An arginine near the far end of a largely greasy helix gives this site its character: a positive charge beside a strip of valine, leucine and isoleucine. What should a small protein offer such a surface? The target is a methylated-DNA-[protein]-cysteine S-methyltransferase DNA-binding domain-containing protein from an unclassified member of the Spirochaetota.

Target sequence: MPLVKVSNKSIGIAAFAEGGVIRELSVGGGGFADEYSEEDEGIYRQFRDYLDRKNFVFDLKLDLSILTPFQKIVFAELVKIPAGRTVTYRELASRVKGPGHARAVARAIAANPYPVVIPCHRVVGVNSLGGYSGGFEPVRDPVAGLIHKVRLLRHEGVNLPAFGAYPE

The binder is a 66-residue minibinder.

Starting binder sequence: MPRLRRVARSLRAAYRRSAARARSGSSDFAITRDDLRAIFFDLAYEELGLSREETEREYKEFLKEL

The predicted pose of the binder on its target:
């Protein structure tokens, strides 16, 4: 049962925290009422500020104990990508080990348990949106996942027509 | 192509729902035509591996039933 629920008309965030550390997080559609307990007010305010476009930067404690050492390295680079910007999988791989590791980086990102806070939606293909498996729907619905990615990128001010302009 | 047809049905349904919610004011997000193209190409070309020519042809057919 989530202890923090925050939404606007189009985006919803739900999280479970213990002792100020986020253990579970999901991102989906909005349109539900905000709920939080007093002990989680700080987490609530950060989610609310993100949804209101007041602040896209999170300063939250996440339970990283379930991550592999490689995932920790990848996610440390991921969080450096500011809202309104994107990088390619190849560019992110270069920051981690080298451009030849893009597939390994993509696999690490696909297993992201803290979407939005760890901004995997900001990683794209060279001429494509790239996949998206975190946050909105079970991995079994790639259409819903890509729609969620579009929604998050647009929320952050990214120009999406550039992704749809495939060379003929 | 059974997988592409499934994807196409899902995307059309999502597009229609998005448009209806935006018209009613219950959502401030609507899928644009540019969004449709980006999503369709990501799934058909990148995920399913259709050639560029096949993807363009299938996208034109997809738009006819939108």

The arginine is the target's Arg154. In the starting model, the binder's Asp35 forms a salt bridge with it, while the binder's Ile39 and Leu43 cover the target's Leu146 and its apolar neighbors. A binder loop, residues 25 to 31, runs past the target's Lys9 and Ser10. Every structure and every binding outcome here is computed, not measured, so take each effect as a prediction.

## Position 26, in the loop

Is the variant with glutamate in place of Ser26 going to bind the target worse than the starting design?

Result: No, the prediction is better binding, so the mutation is kept in the parent sequence.

Ser26 sits in the binder's loop, near the target's Lys9 but hardly touching it. Glu26 is no closer. A negative charge near a lysine may help at a distance, but the contacts don't demonstrate it.

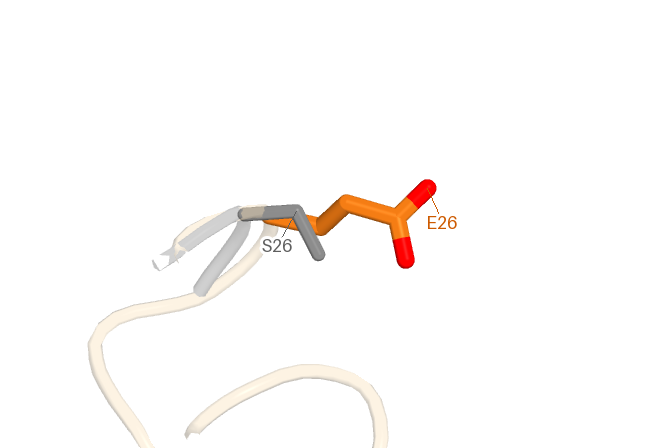
Close-up of glutamate in place of Ser26, with the old side chain gray and the new one orange; no target residue, which would be blue, is close enough to be drawn. Only one of the repeated predictions is pictured each time, with dashes for its possible hydrogen bonds; some don't hold up in repeat predictions, and the text doesn't count them.

## Position 27, next door

Gain, loss or neutral: how would you label leucine in place of Ser27 with respect to binding?

Result: Loss, and a large one by prediction; the parent sequence stays as it was.

Ser27 only grazes the target's Lys9 and Ser10. Leu27 does pack against that Ser10, yet contacts around it disappear: binder Ser10 leaves the target's Val143, Asp28 loses its hydrogen bond to the target's Ser10, and Phe29 leaves Val150. Binder Arg21 also ends up near the target's Arg151, like charge facing like. A bulky, greasy side chain probably suits this polar corner poorly.

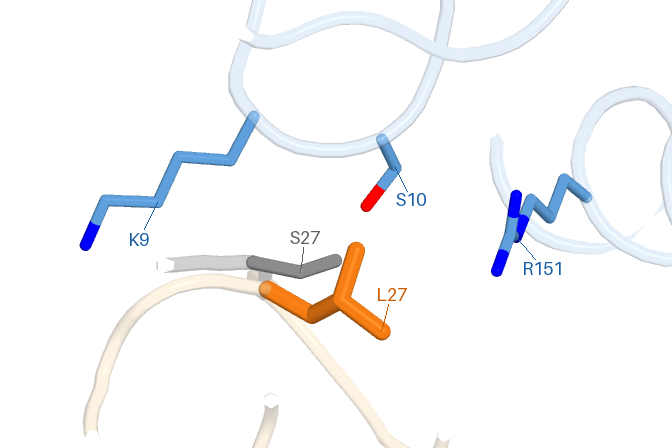
Close-up of leucine in place of Ser27, with the target's Lys9, Ser10 and Arg151.

## Position 28, still in the loop

What would you expect tyrosine in place of Asp28 to do to the strength of binding, if anything?

Result: Probably weaken it, and by a wide margin; the parent sequence is unchanged.

Asp28 packs against the target's Lys9 and hydrogen-bonds to its Ser10. With Tyr28, the model no longer places the binder with confidence, so there are no new contacts to read. A likely reason is that tyrosine is bulkier and lacks the negative charge that suits a neighboring lysine.

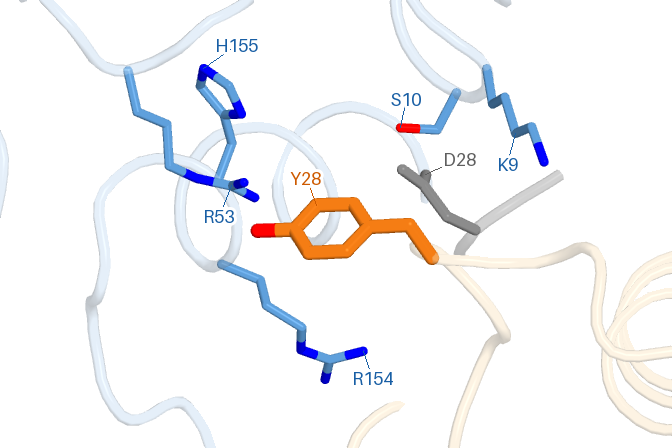
Close-up of tyrosine in place of Asp28, laid onto the earlier design's pose, with the target's Lys9, Ser10, Arg53, Arg154 and His155.

## Position 42, on the second helix

What happens to binding of the target when the binder carries threonine in place of Asp42?

Result: Binding probably improves, and the mutation joins the parent sequence.

Asp42 hydrogen-bonds to the target's Ser128 and to the backbone of Leu129 and Gly130, while lying against Leu129 and Leu146. Thr42 keeps only the bond to the backbone of Leu129, but still packs on both leucines and on Ser128. Nearby, Glu46 now hydrogen-bonds to Ser128 and Glu47 packs on Pro142, while Phe41 leaves Tyr166. Fewer hydrogen bonds, yet a better prediction: perhaps an uncharged side chain with a methyl group sits more easily beside leucines.

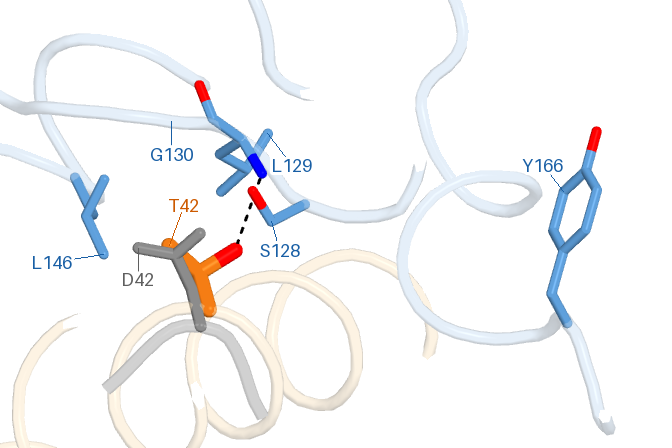
Close-up of threonine in place of Asp42, with the target's Ser128, Leu129, Gly130, Leu146 and Tyr166.

## Position 7, on the first helix

Does the variant with tyrosine in place of Val7 enhance binding of the binder to the target?

Result: Yes, it is predicted to enhance binding, and the parent sequence takes it on.

Val7 comes near the target's Val143 without really pressing on it. Tyr7 packs on both Pro142 and Val143. The larger aromatic side chain plausibly covers apolar surface that valine leaves open.

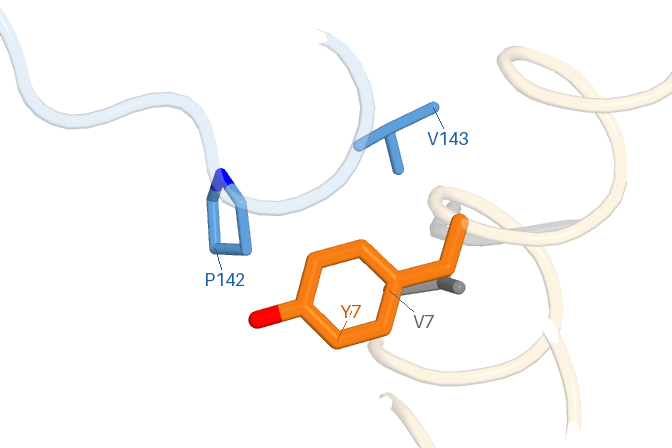
Close-up of tyrosine in place of Val7, with the target's Pro142 and Val143.

## Position 29, back in the loop

Is the variant with methionine in place of Phe29 going to bind the target worse?

Result: No, about equally well by prediction; the parent sequence keeps Phe29.

Phe29 packs on the target's Val150, Arg151 and Arg154. Met29 holds on to Arg151 and reaches His155 instead. Elsewhere, Arg21 gains a hydrogen bond to the backbone of Lys9 and Ser27 gains one to the target's Ser10, while Glu47 loses its salt bridge with Arg140. Both side chains are large and apolar, which may be why the exchange costs little.

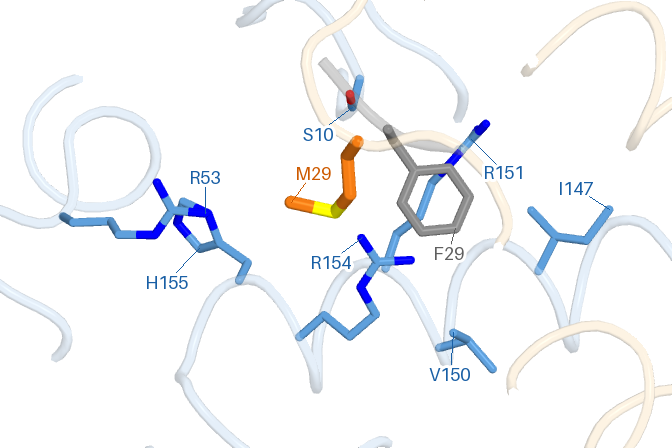
Close-up of methionine in place of Phe29, with the target's Ser10, Arg53, Ile147, Val150, Arg151, Arg154 and His155.

## Position 21, on the first helix

How would you label glutamine in place of Arg21: gain, loss or neutral with respect to binding?

Result: Neutral, as predicted; the parent sequence stands.

Arg21 comes close to the target's Lys9 but makes no firm contact. Gln21 has no steady contact at all. Removing a charge that the target wasn't holding seems to matter little.

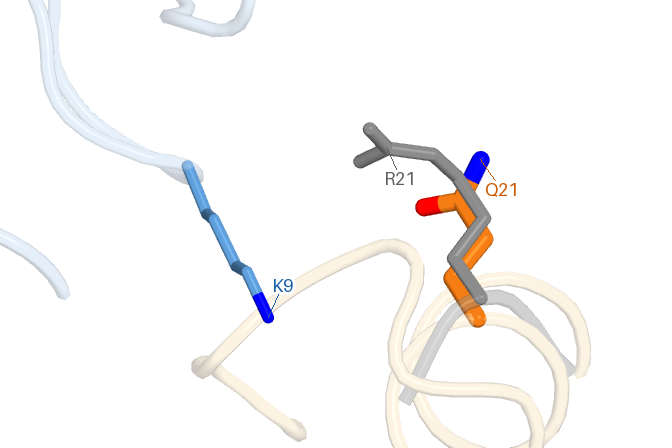
Close-up of glutamine in place of Arg21, with the target's Lys9.

## Position 21 again, with the charge reversed

And glutamate in place of Arg21: what would you expect it to do to the strength of binding?

Result: Probably nothing much; Arg21 stays in the parent sequence.

An acid near Lys9 sounds attractive, but Glu21 finds no steady partner. Phe41 gains packing on the target's Phe163, and Glu47 loses its salt bridge with Arg140. As with glutamine, the side chain probably sits too loosely for its charge to count.

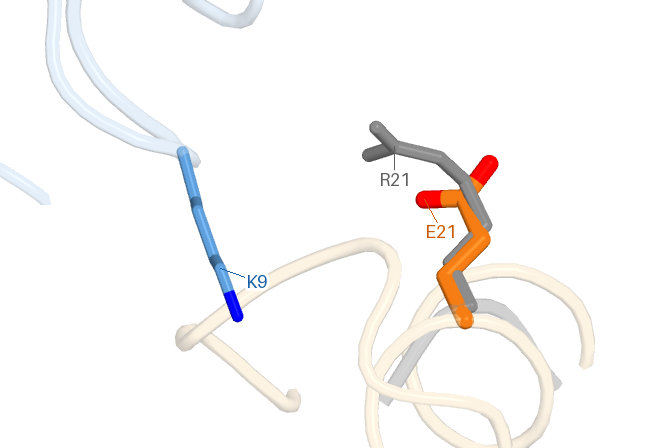
Close-up of glutamate in place of Arg21, with the target's Lys9.

## Position 11, on the first helix

What happens to binding when the binder carries lysine in place of Leu11?

Result: Binding probably deteriorates badly, and the parent sequence keeps Leu11.

Leu11 packs on the target's Val143. With Lys11, the binder's placement becomes uncertain, so its contacts can't be trusted. The likely problem is a positive charge where an apolar side chain met a valine.

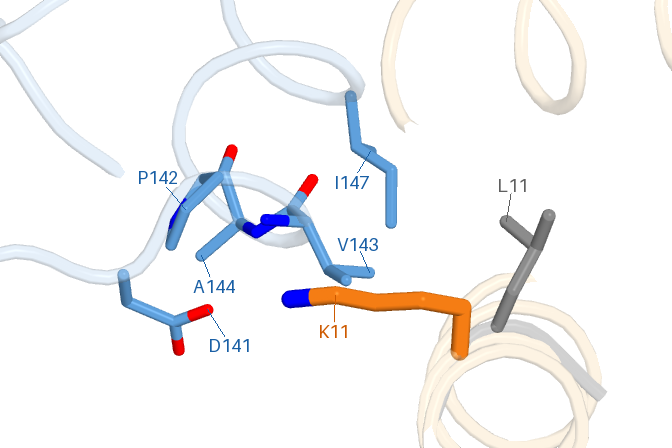
Close-up of lysine in place of Leu11, laid onto the earlier design's pose, with the target's Asp141, Pro142, Val143, Ala144 and Ile147.

## Position 39, on the second helix

Does the variant with asparagine in place of Ile39 enhance binding of the binder to the target?

Result: No, it is predicted to reduce binding severely; the parent sequence keeps Ile39.

Ile39 packs on Leu146, Ile147 and Val150, the greasy heart of the target's helix. With Asn39, no dependable arrangement of the two proteins emerges. A polar amide is probably a poor substitute among three apolar neighbors.

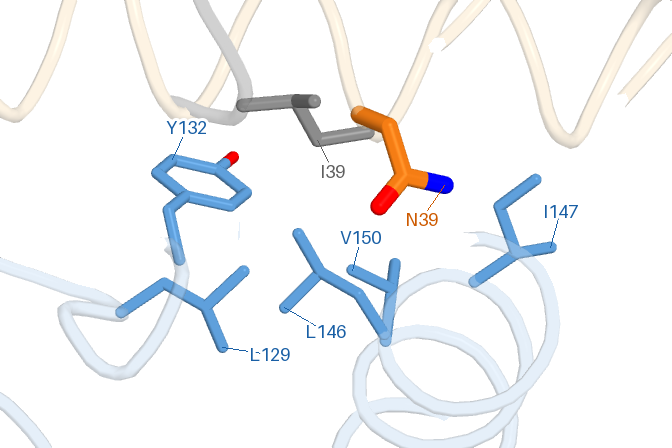
Close-up of asparagine in place of Ile39, with the target's Leu129, Tyr132, Leu146, Ile147 and Val150.

## Position 7 revisited

Is the variant with arginine in place of Tyr7 going to bind the target worse?

Result: Yes, worse by prediction, so Tyr7 remains in the parent sequence.

Tyr7 packs on the target's Pro142 and Val143; Arg7 keeps only Val143. Leu43 also leaves Val143, and Glu47 loses both its packing on Pro142 and its salt bridge with Arg140. A charged side chain probably suits this apolar patch less well than an aromatic one.

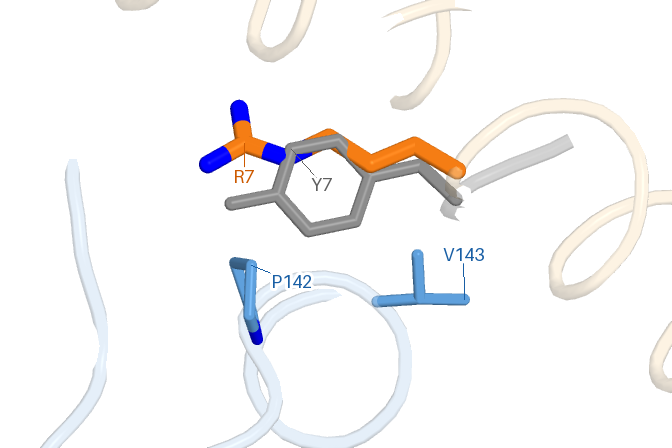
Close-up of arginine in place of Tyr7, with the target's Pro142 and Val143.

## Position 43, on the second helix

Gain, loss or neutral: which label fits tyrosine in place of Leu43?

Result: Loss, by prediction; the parent sequence keeps Leu43.

Leu43 packs on Pro142, Val143 and Leu146. Tyr43 keeps only Pro142. Phe29 gains Ile147, but binder Ser10 leaves Val143, and Glu47 loses its contacts with Arg140 and Pro142. Tyrosine helps at position 7, yet here its extra bulk probably fits less well than leucine.

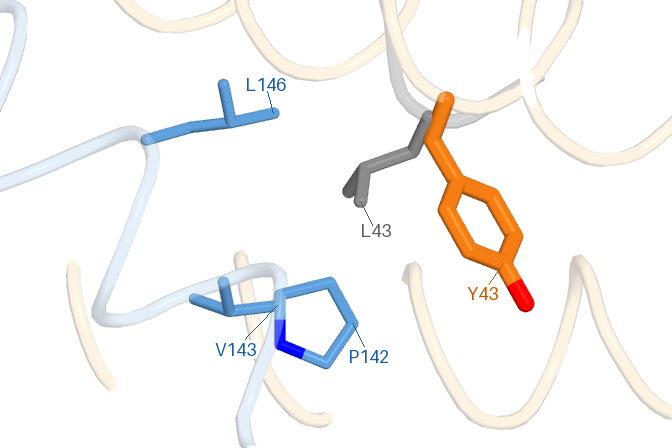
Close-up of tyrosine in place of Leu43, with the target's Pro142, Val143 and Leu146.

## Position 37, on the second helix

What would you expect histidine in place of Arg37 to do to the strength of binding?

Result: Probably nothing noticeable; the parent sequence keeps Arg37.

Arg37 only skims the target's Ala165. His37 packs on Ala162 and its side chain hydrogen-bonds to the backbone of Phe163. Why these new contacts bring no predicted benefit isn't clear from the model.

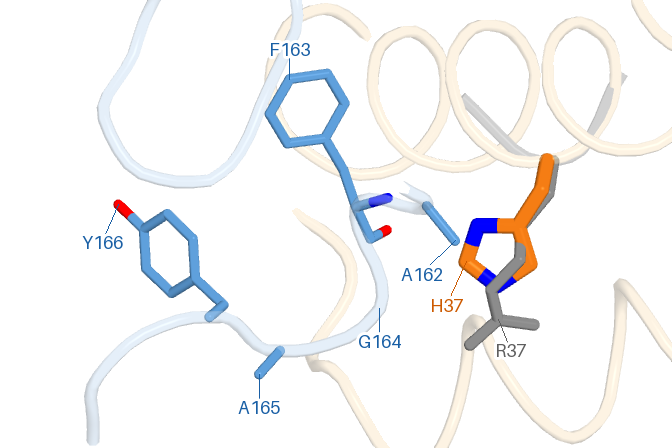
Close-up of histidine in place of Arg37, with the target's Ala162, Phe163, Gly164, Ala165 and Tyr166.

## Position 37, keeping the charge

What happens to binding when the binder carries lysine in place of Arg37?

Result: Binding probably stays level, and the parent sequence doesn't change.

Arg37's light touch on Ala165 becomes an equally light one on Phe163. Both side chains are positive and neither is firmly engaged, which plausibly explains the tie.

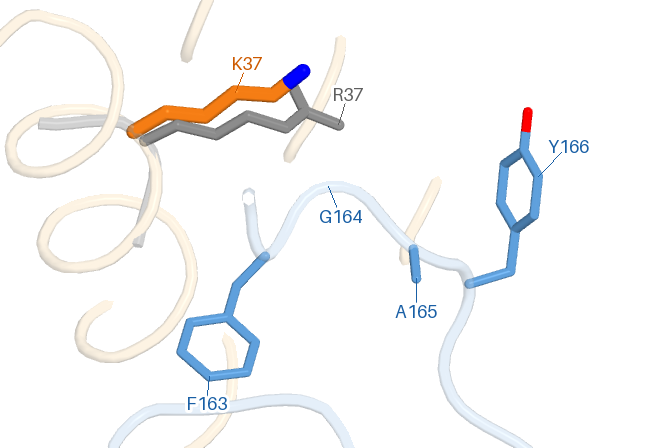
Close-up of lysine in place of Arg37, with the target's Phe163, Gly164, Ala165 and Tyr166.

## Position 45, on the second helix

Does the variant with phenylalanine in place of Tyr45 enhance binding of the binder to the target?

Result: No, binding is predicted to be unaltered; Tyr45 stays in the parent sequence.

Tyr45 lies near the target's Asn127 with little real contact, and so does Phe45. Asp34 gains packing on Pro161. The mutation removes a hydroxyl that has no recorded hydrogen bond to the target, so its loss probably costs little.

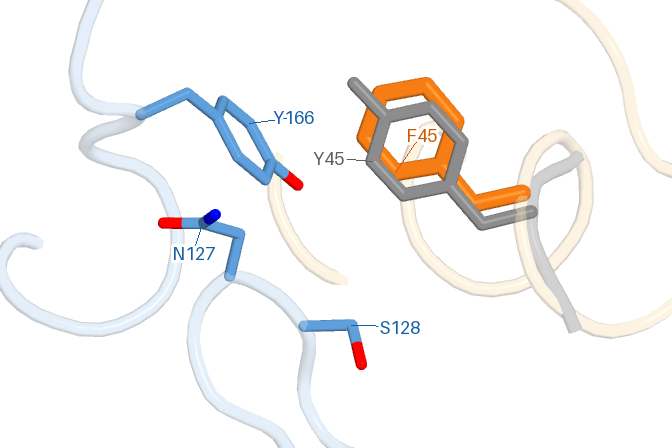
Close-up of phenylalanine in place of Tyr45, with the target's Asn127, Ser128 and Tyr166.

## Position 39 revisited

Is the variant with serine in place of Ile39 going to bind the target worse?

Result: Yes, far worse by prediction; the parent sequence keeps Ile39.

The packing on Leu146, Ile147 and Val150 is again at stake, and again the model gives no trustworthy placement. Serine is smaller than asparagine, but both are polar, which fits the idea that this spot needs a greasy side chain.

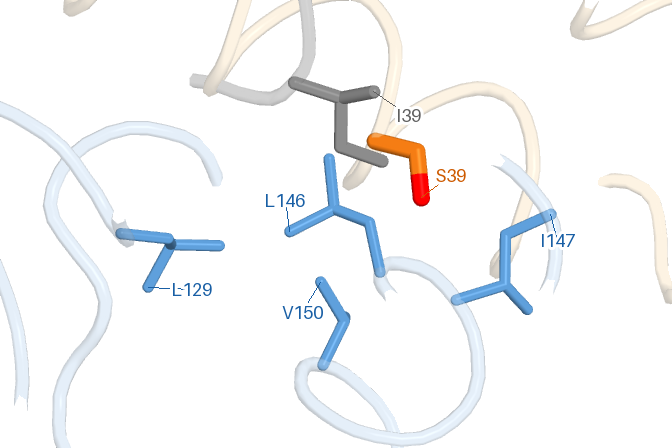
Close-up of serine in place of Ile39, with the target's Leu129, Leu146, Ile147 and Val150.

## What the target wants

The best design is the parent sequence as it now stands, with Glu26, Thr42 and Tyr7. It is predicted to bind far better than the start.

Final binder sequence: MPRLRRYARSLRAAYRRSAARARSGESDFAITRDDLRAIFFTLAYEELGLSREETEREYKEFLKEL

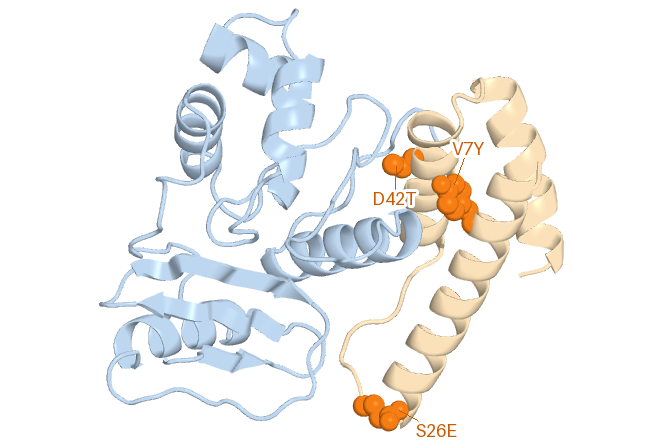
The whole final complex, with the target pale blue, the binder pale orange and the side chains that differ from the start shown as orange spheres.

So what do the predictions favor? First, greasy side chains against the target's helix: isoleucine at 39 for Leu146, Ile147 and Val150, and leucine at 11 and 43 around Val143. Avoid polar residues at 39, lysine at 11 and tyrosine at 43. At 7, tyrosine is favored over both valine and arginine, beside Pro142 and Val143.

At 42, favor threonine over aspartate: modest in size, able to hydrogen-bond, and uncharged beside Leu129 and Leu146. In the loop, keep Asp28 near Lys9 and Ser10, and avoid leucine at 27. Glutamate at 26 is favored, though its contacts don't say why. Position 29 accepts phenylalanine or methionine.

Positions 21, 37 and 45 tolerate the changes tried, so they offer little leverage. Asp35 still pairs with Arg154 in the final model, a sensible match of charges, but no variant tests it.